Interviewer: We start with an 84-residue minibinder against the sulfurtransferase tusD homolog from Alteromonadaceae.

The target sequence is: MARFSIIVTSASLDSQGCYSAYRFTQTAITNGHQISGVFFYQSGVNIANTFQTMLSDELALYPKWVDLANEHKIPLQVCVTAANRRGIISEQDAIQNDTPELFNLKPPFQSVGIGELVSMLNESDRSIQF

The starting design is: MTKEEAKEAIKEMKEIAKKYDRDTAMLLLLLLLSEKYGAKNALARESPDGESIRLEFYFKEGEKIVAIIDKDGNLEAEVYGLHN

In silico complex, binder last:
Amino acid sequence: MARFSIIVTSASLDSQGCYSAYRFTQTAITNGHQISGVFFYQSGVNIANTFQTMLSDELALYPKWVDLANEHKIPLQVCVTAANRRGIISEQDAIQNDTPELFNLKPPFQSVGIGELVSMLNESDRSIQF
Amino acid sequence: MTKEEAKEAIKEMKEIAKKYDRDTAMLLLLLLLSEKYGAKNALARESPDGESIRLEFYFKEGEKIVAIIDKDGNLEAEVYGLHN
Repeated sequence: MARFSIIVTSASLDSQGCYSAYRFTQTAITNGHQISGVFFYQSGVNIANTFQTMLSDELALYPKWVDLANEHKIPLQVCVTAANRRGIISEQDAIQNDTPELFNLKPPFQSVGIGELVSMLNESDRSIQF
Repeated sequence: MTKEEAKEAIKEMKEIAKKYDRDTAMLLLLLLLSEKYGAKNALARESPDGESIRLEFYFKEGEKIVAIIDKDGNLEAEVYGLHN
């Protein structure tokens, strides 16, 4: 039994590659391993955007991550700086921006600083970045 | 890691890639390289068409194994940063 950290840095909605992180995480859990958390960084933060329109099979990652996280109590952590830079805003940040209705990042995805990545890595034996 | 350890690791990696589906193979490769050969971190990148996946496994300072698994489970790998 091992404990993994998963780092997700891309979210291309035009390729099958966007599922690789999800499938690895599910496979590790199915094989009896633990997940310290999933950290979304760079373009990967786009996976957490609640404004995505579900037009085809290629847009299914959001509910897949939500279901996996809820079922197995896996933290879904989104880099606050990368998210804000890309227009992905938590409710707390929207309030702080005096635009309290303009947010598109919701639980179970959590807006966190890079220090949370360090904590997650320290709790795990291995990491893999997608 | 020594040249002999790298050769043995790549041999074991090829066997895993051929025997298991891609998701299981990736898991087993990460476990093998971390537990037996001391890898700490990995990077995975699927090709745009989904037919192959590139894996990088990072060892001590500067050493890494780069592997590509094609759609048929054939693994080719190369080692960087070794010292004799």

How does it sit on the target?

Designer: Every structure and binding outcome here is a computer prediction, with nothing measured. The binder uses its second helix and first strand. On the helix, M26, L27, L30 and L31 cover a largely hydrophobic patch that includes the target's F4, F24, I128 and F130. At either end, binder D23 forms a salt bridge with target R23, and binder E35 forms one with target R126. On the strand, binder A42 and A44 make backbone hydrogen bonds to the target strand carrying S127 and Q129.

Interviewer: What does L31→F, in the binder's second helix, do?

Designer: The modelled interaction gets much weaker. Leucine rests against target F4, H33 and R126, while the phenylalanine candidate cannot be placed reliably, so it offers no contacts to compare. The rigid ring may be too bulky for that spot in this arrangement. The starting design remains the incumbent, the best so far and the base for the next substitution.

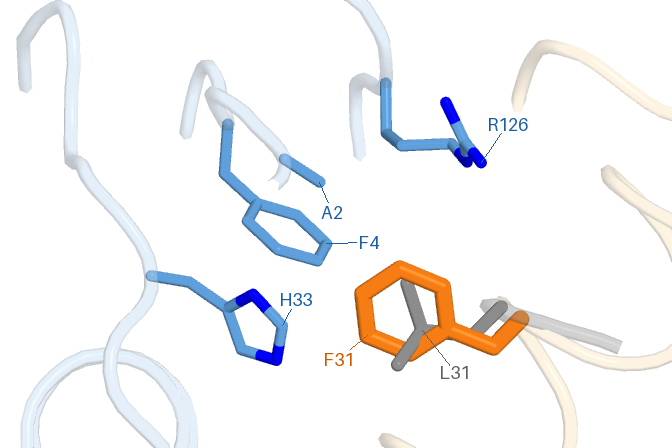
Binder L31→F near target F4, H33 and R126, with the old side chain gray, the new one orange and target residues blue. Dashes in these pictures mark polar contacts in a single prediction; only those that persist from model to model count as bonds in the text.

Interviewer: And L27→Y, a turn earlier on that helix?

Designer: This candidate is predicted to bind far more weakly and is dropped. Leucine reaches target F4, F24, T27, A28, N31 and H33, but tyrosine keeps only F24 and T27. Its neighbours are disturbed too: binder D23 loses target T27, binder M26 loses target F24, and binder L30 trades target F4 for F24. A large, flat ring probably fits this surface poorly.

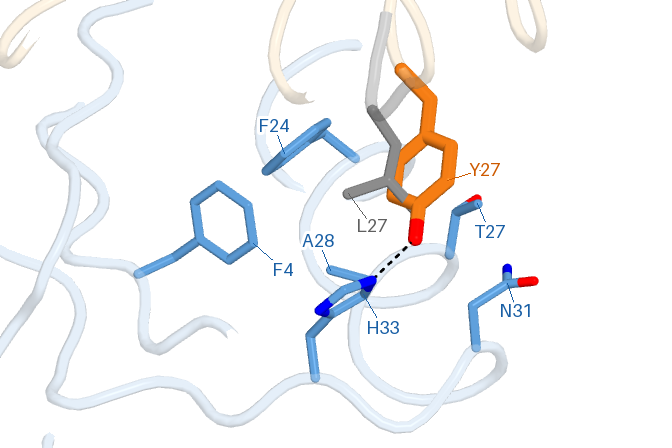
Binder L27→Y among target F4, F24, T27, A28, N31 and H33.

Interviewer: How about reversing a charge on the binder's first strand, with R45→E?

Designer: Predicted binding is about the same, so the incumbent stays. Arginine only grazes target T9, Q129 and F130, and glutamate finds no lasting partner. Binder L43 also loses its contact with target Q129, which suggests that neither binder side chain contributes much.

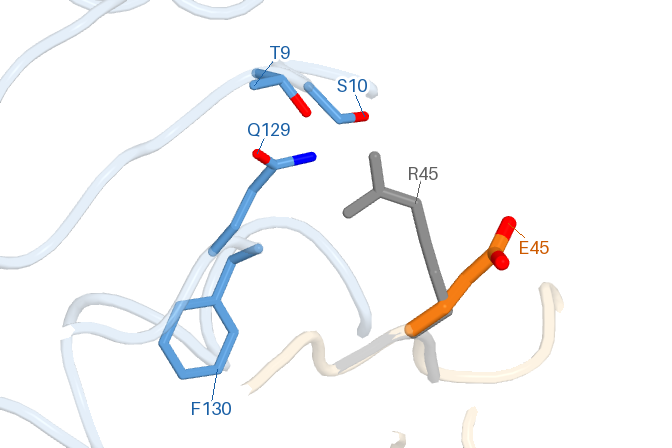
Binder R45→E near target T9, S10, Q129 and F130.

Interviewer: What about the opposite reversal next door, E46→R?

Designer: The modelled interaction holds level, and the substitution is not kept. Glutamate touches target G17 and hydrogen-bonds to S20, whereas arginine lies against target Q16 and hydrogen-bonds there. The binder also shifts, bringing its M26, L27 and L30 against target S20, R23 and F24, respectively. Binder D23 gives up target T27 and its salt bridge to R23. The gains and losses may simply cancel.

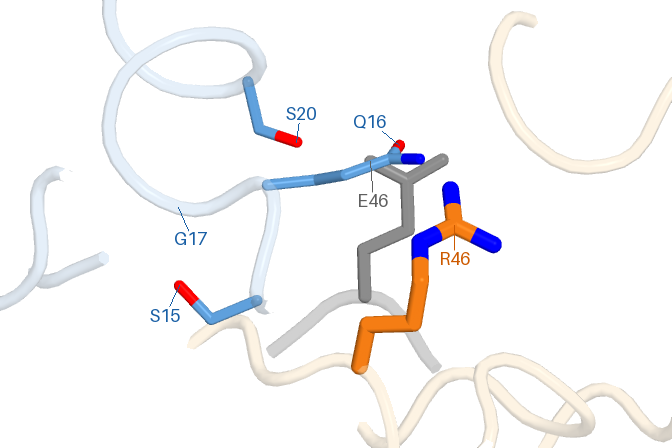
Binder E46→R beside target S15, Q16, G17 and S20.

Interviewer: Back on the second helix, what comes of T24→D?

Designer: The modelled interaction gets stronger, and this candidate becomes the incumbent. Threonine hardly reaches target T27, but aspartate forms a salt bridge with target R23, replacing binder D23 as its partner. The binder shifts, so that its D23 also leaves target T27 and its M26, L27 and L30 meet target S20, R23 and F24. E46→R produces those same packing changes without a benefit, so the advantage here probably lies in having that packing while still pairing the target's arginine with a negative charge.

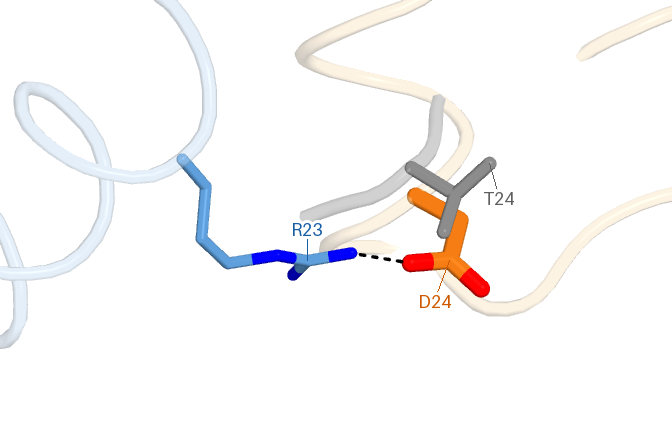
Binder T24→D beside target R23, with the old binder superimposed on the new pose.

Interviewer: With D24 in place, how does S34→N fare, further along the helix?

Designer: It is predicted to bind more weakly, so serine stays. Both residues sit against target F4 and R126, but the backbone hydrogen bond between serine and target R126 disappears with asparagine. The larger amide may spoil the close approach that bond needs.

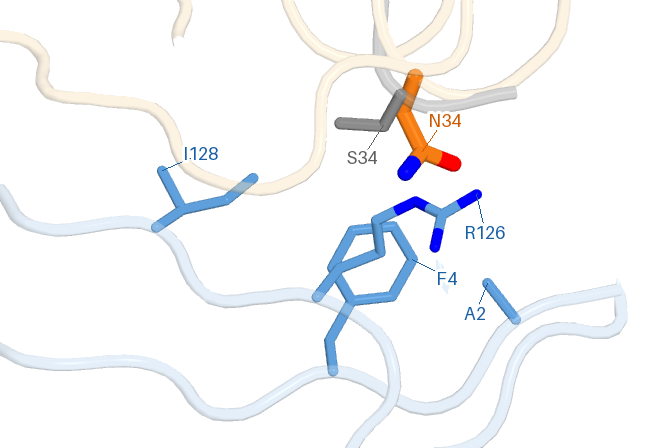
Binder S34→N near target A2, F4, R126 and I128.

Interviewer: What happens with L27→I in the same helix?

Designer: This candidate is predicted to bind more tightly and takes over as the incumbent. In the shifted pose, leucine touches target R23 and F24. Isoleucine keeps both and adds target T27, while binder L31 gains target A28. The two side chains are the same size, but isoleucine branches closer to the backbone, a shape that seems to nest better against the target's helix.

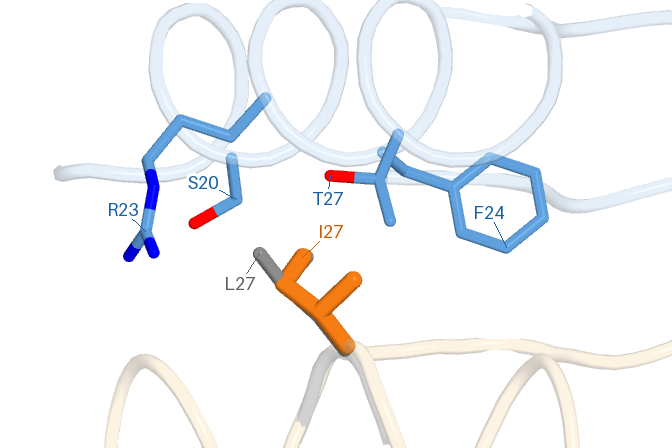
Binder L27→I beside target S20, R23, F24 and T27.

Interviewer: And M13→F, in the binder's first helix?

Designer: The modelled interaction weakens, and methionine is retained. Neither residue makes sustained contact with the target, and the only new contact is a hydrogen bond from binder R45 to target T9. The contacts don't explain this loss.

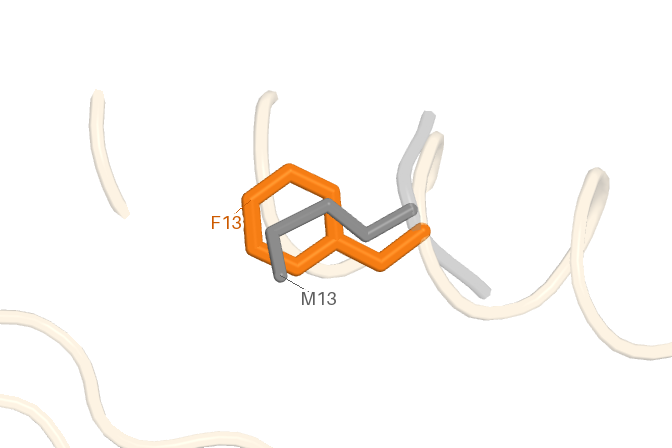
Binder M13→F, with no target residue close enough to be drawn.

Interviewer: What does removing a charge from the second helix do, with E35→Q?

Designer: It leaves predicted binding essentially unchanged, and the incumbent stands. In the current pose, glutamate lies against target H33 and hydrogen-bonds to it. Glutamine keeps the contact without the bond, suggesting that the charge and the hydrogen bond bring little net benefit.

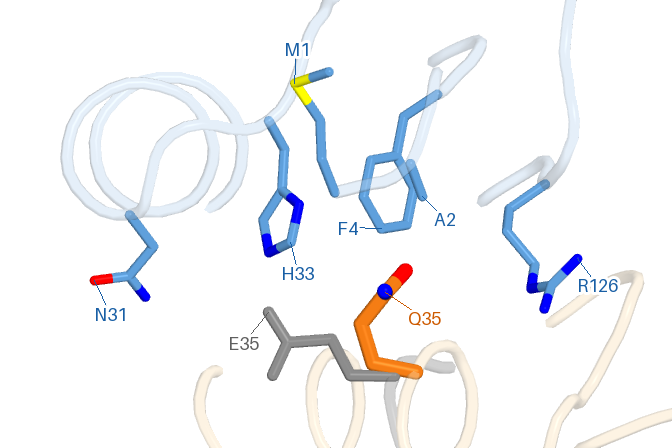
Binder E35→Q near target F4, N31, H33 and R126.

Interviewer: And adding a charge to the first strand, with L43→E?

Designer: The modelled interaction is about as strong as before, so leucine stays. It rests on target Q129, which glutamate only brushes. This stretch pairs with the target through its backbone, which may be why such a different side chain is tolerated.

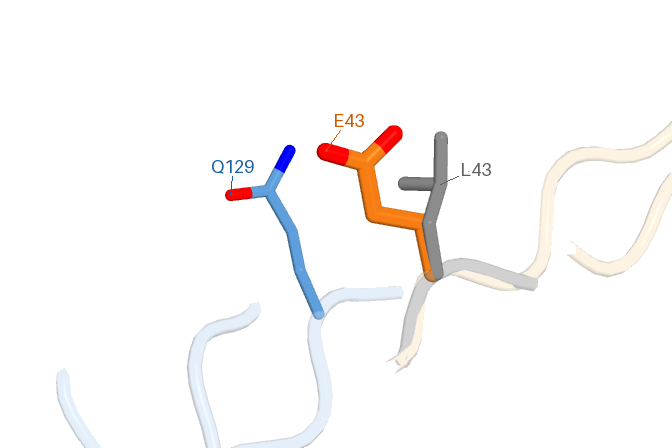
Binder L43→E beside target Q129.

Interviewer: How does the second helix respond to I27→F?

Designer: Predicted binding becomes far weaker, and the incumbent keeps isoleucine. Phenylalanine still touches target F24 and T27 but loses R23, and binder L31 comes away from target A28. Tyrosine and phenylalanine both do badly here, in different backgrounds, so the likely problem is the aromatic ring's bulk and shape, with or without a hydroxyl.

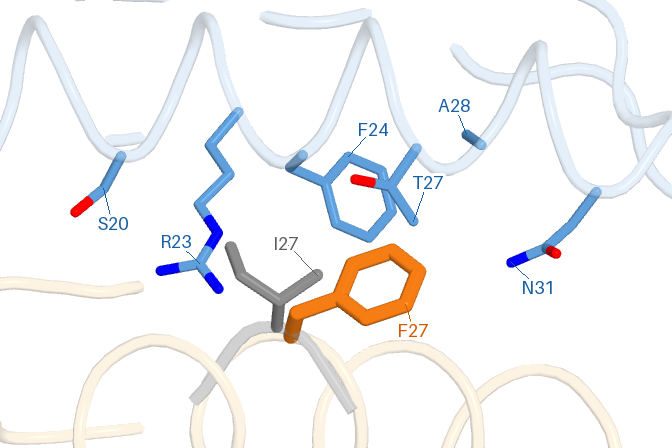
Binder I27→F among target R23, F24, T27 and A28.

Interviewer: What about N41→H on the first strand?

Designer: There is no appreciable change in the modelled interaction, and asparagine remains. It already hydrogen-bonds to target S127. Histidine does too, and also lies against that serine and bonds to its backbone. Extra contacts do not necessarily mean tighter predicted binding, perhaps because polar groups must give up water to make them.

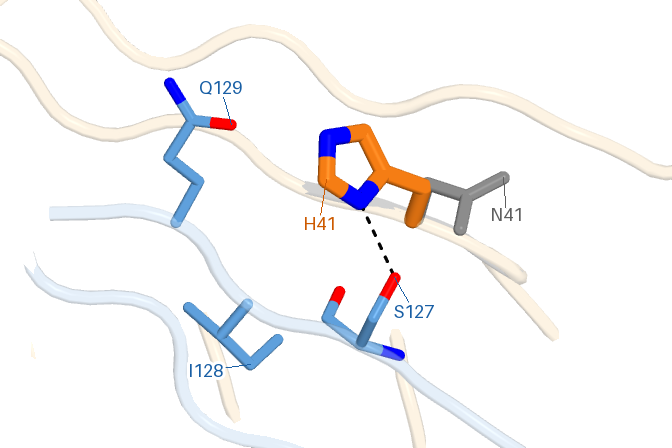
Binder N41→H alongside target S127, I128 and Q129.

Interviewer: What follows from D24→K, a charge reversal in the second helix?

Designer: The candidate is predicted to bind much more weakly and is set aside. The salt bridge from this position to target R23 is gone, and lysine only skims target T27 and N31. The pose shifts, and binder D23 returns to target R23 and T27, but binder M26, I27 and L30 lose target S20, R23 and F130, respectively. Aspartate does better here than both threonine and lysine, consistent with the target's arginine attracting a negative charge and repelling a positive one.

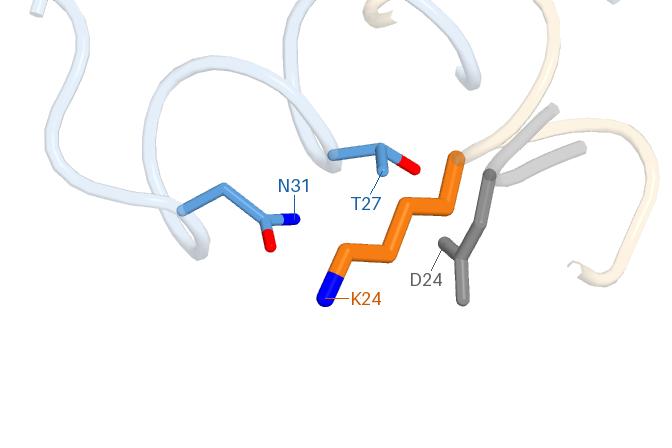
Binder D24→K near target T27 and N31, with the old binder superimposed on the new pose.

Interviewer: And L31→M, two turns further along?

Designer: Predicted binding stays roughly where it is, so the incumbent is unchanged. Leucine now sits against target F24 and A28, and flexible methionine keeps both while reaching T27. Binder I27 also gains target S20, and binder E35 gains a hydrogen bond to target N31. Leucine apparently supplies the useful hydrophobic contact already.

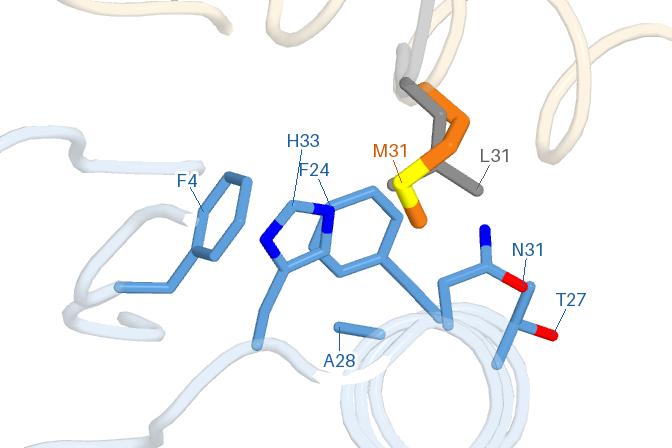
Binder L31→M among target F24, T27, A28 and N31.

Interviewer: What does L31→F do when it is made on this incumbent?

Designer: This time the modelled interaction is about the same, and leucine is retained. Phenylalanine keeps target F24 and A28 and adds T27, which binder I27 loses. In the starting design, where this substitution is so costly, the position faces target F4, H33 and R126. With T24→D and L27→I in place it faces the target's helix, where there seems to be room for a ring. A substitution's effect can depend on the pose it inherits.

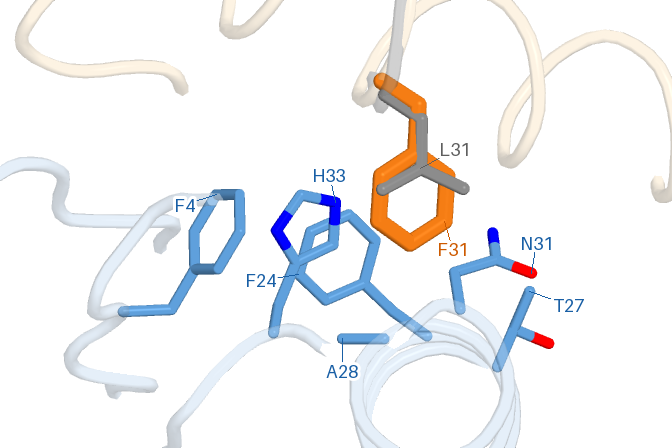
Binder L31→F among target F4, F24, T27 and A28.

Interviewer: How about E35→V, also in the second helix?

Designer: The modelled interaction gets stronger, making this candidate the incumbent. Valine gives up glutamate's hydrogen bond to target H33 but stays against that ring and adds target F4. Since glutamine removes the charge without a benefit, the gain probably comes from placing a compact hydrophobic side chain against those rings.

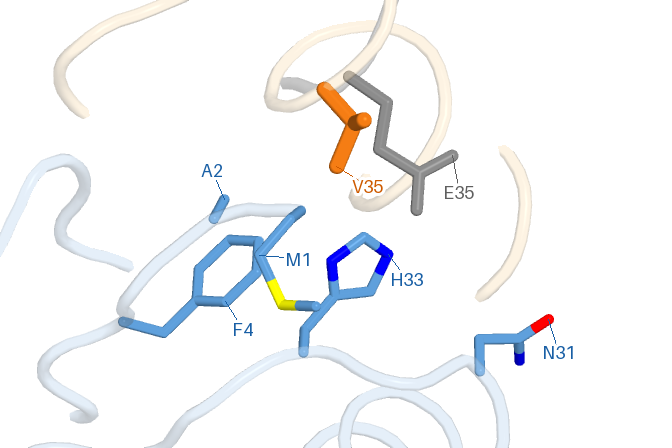
Binder E35→V near target A2, F4, N31 and H33.

Interviewer: Which design comes out best overall?

Designer: The one carrying T24→D, L27→I and E35→V, which is predicted to bind far more tightly than the starting design, with a confidently modelled interface.

Its sequence is: MTKEEAKEAIKEMKEIAKKYDRDDAMILLLLLLSVKYGAKNALARESPDGESIRLEFYFKEGEKIVAIIDKDGNLEAEVYGLHN

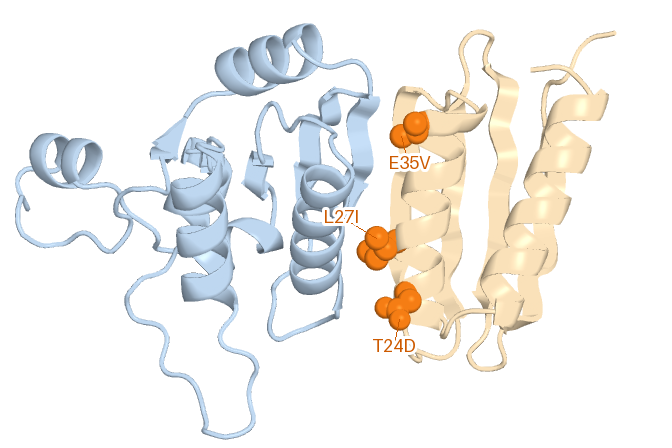
The whole final complex, with the target pale blue, the binder pale orange and the side chains that differ from the start as orange spheres.

Interviewer: So what does this target want from a binder?

Designer: The predictions favor a helix covering its hydrophobic patch, beside a strand that pairs with its own. On the binder's helix, they favor aspartate at 24 to meet target R23, isoleucine at 27 against target R23, F24 and T27, and valine at 35 against target F4 and H33. A small serine at 34 preserves the hydrogen bond to target R126. Binder M26 meets target S20, while binder L30 and L31 together cover target F4, F24, A28, I128 and F130, although no substitution tests 26 or 30.

On the binder's strand, K40, A42 and A44 make backbone bonds to target S127 and Q129, and the side-chain changes at 41, 43, 45 and 46 make little predicted difference. The predictions argue against aromatic rings at binder position 27, lysine at 24, asparagine at 34 and phenylalanine at 13. At 31 they tolerate a ring only in the pose where it faces the target's helix.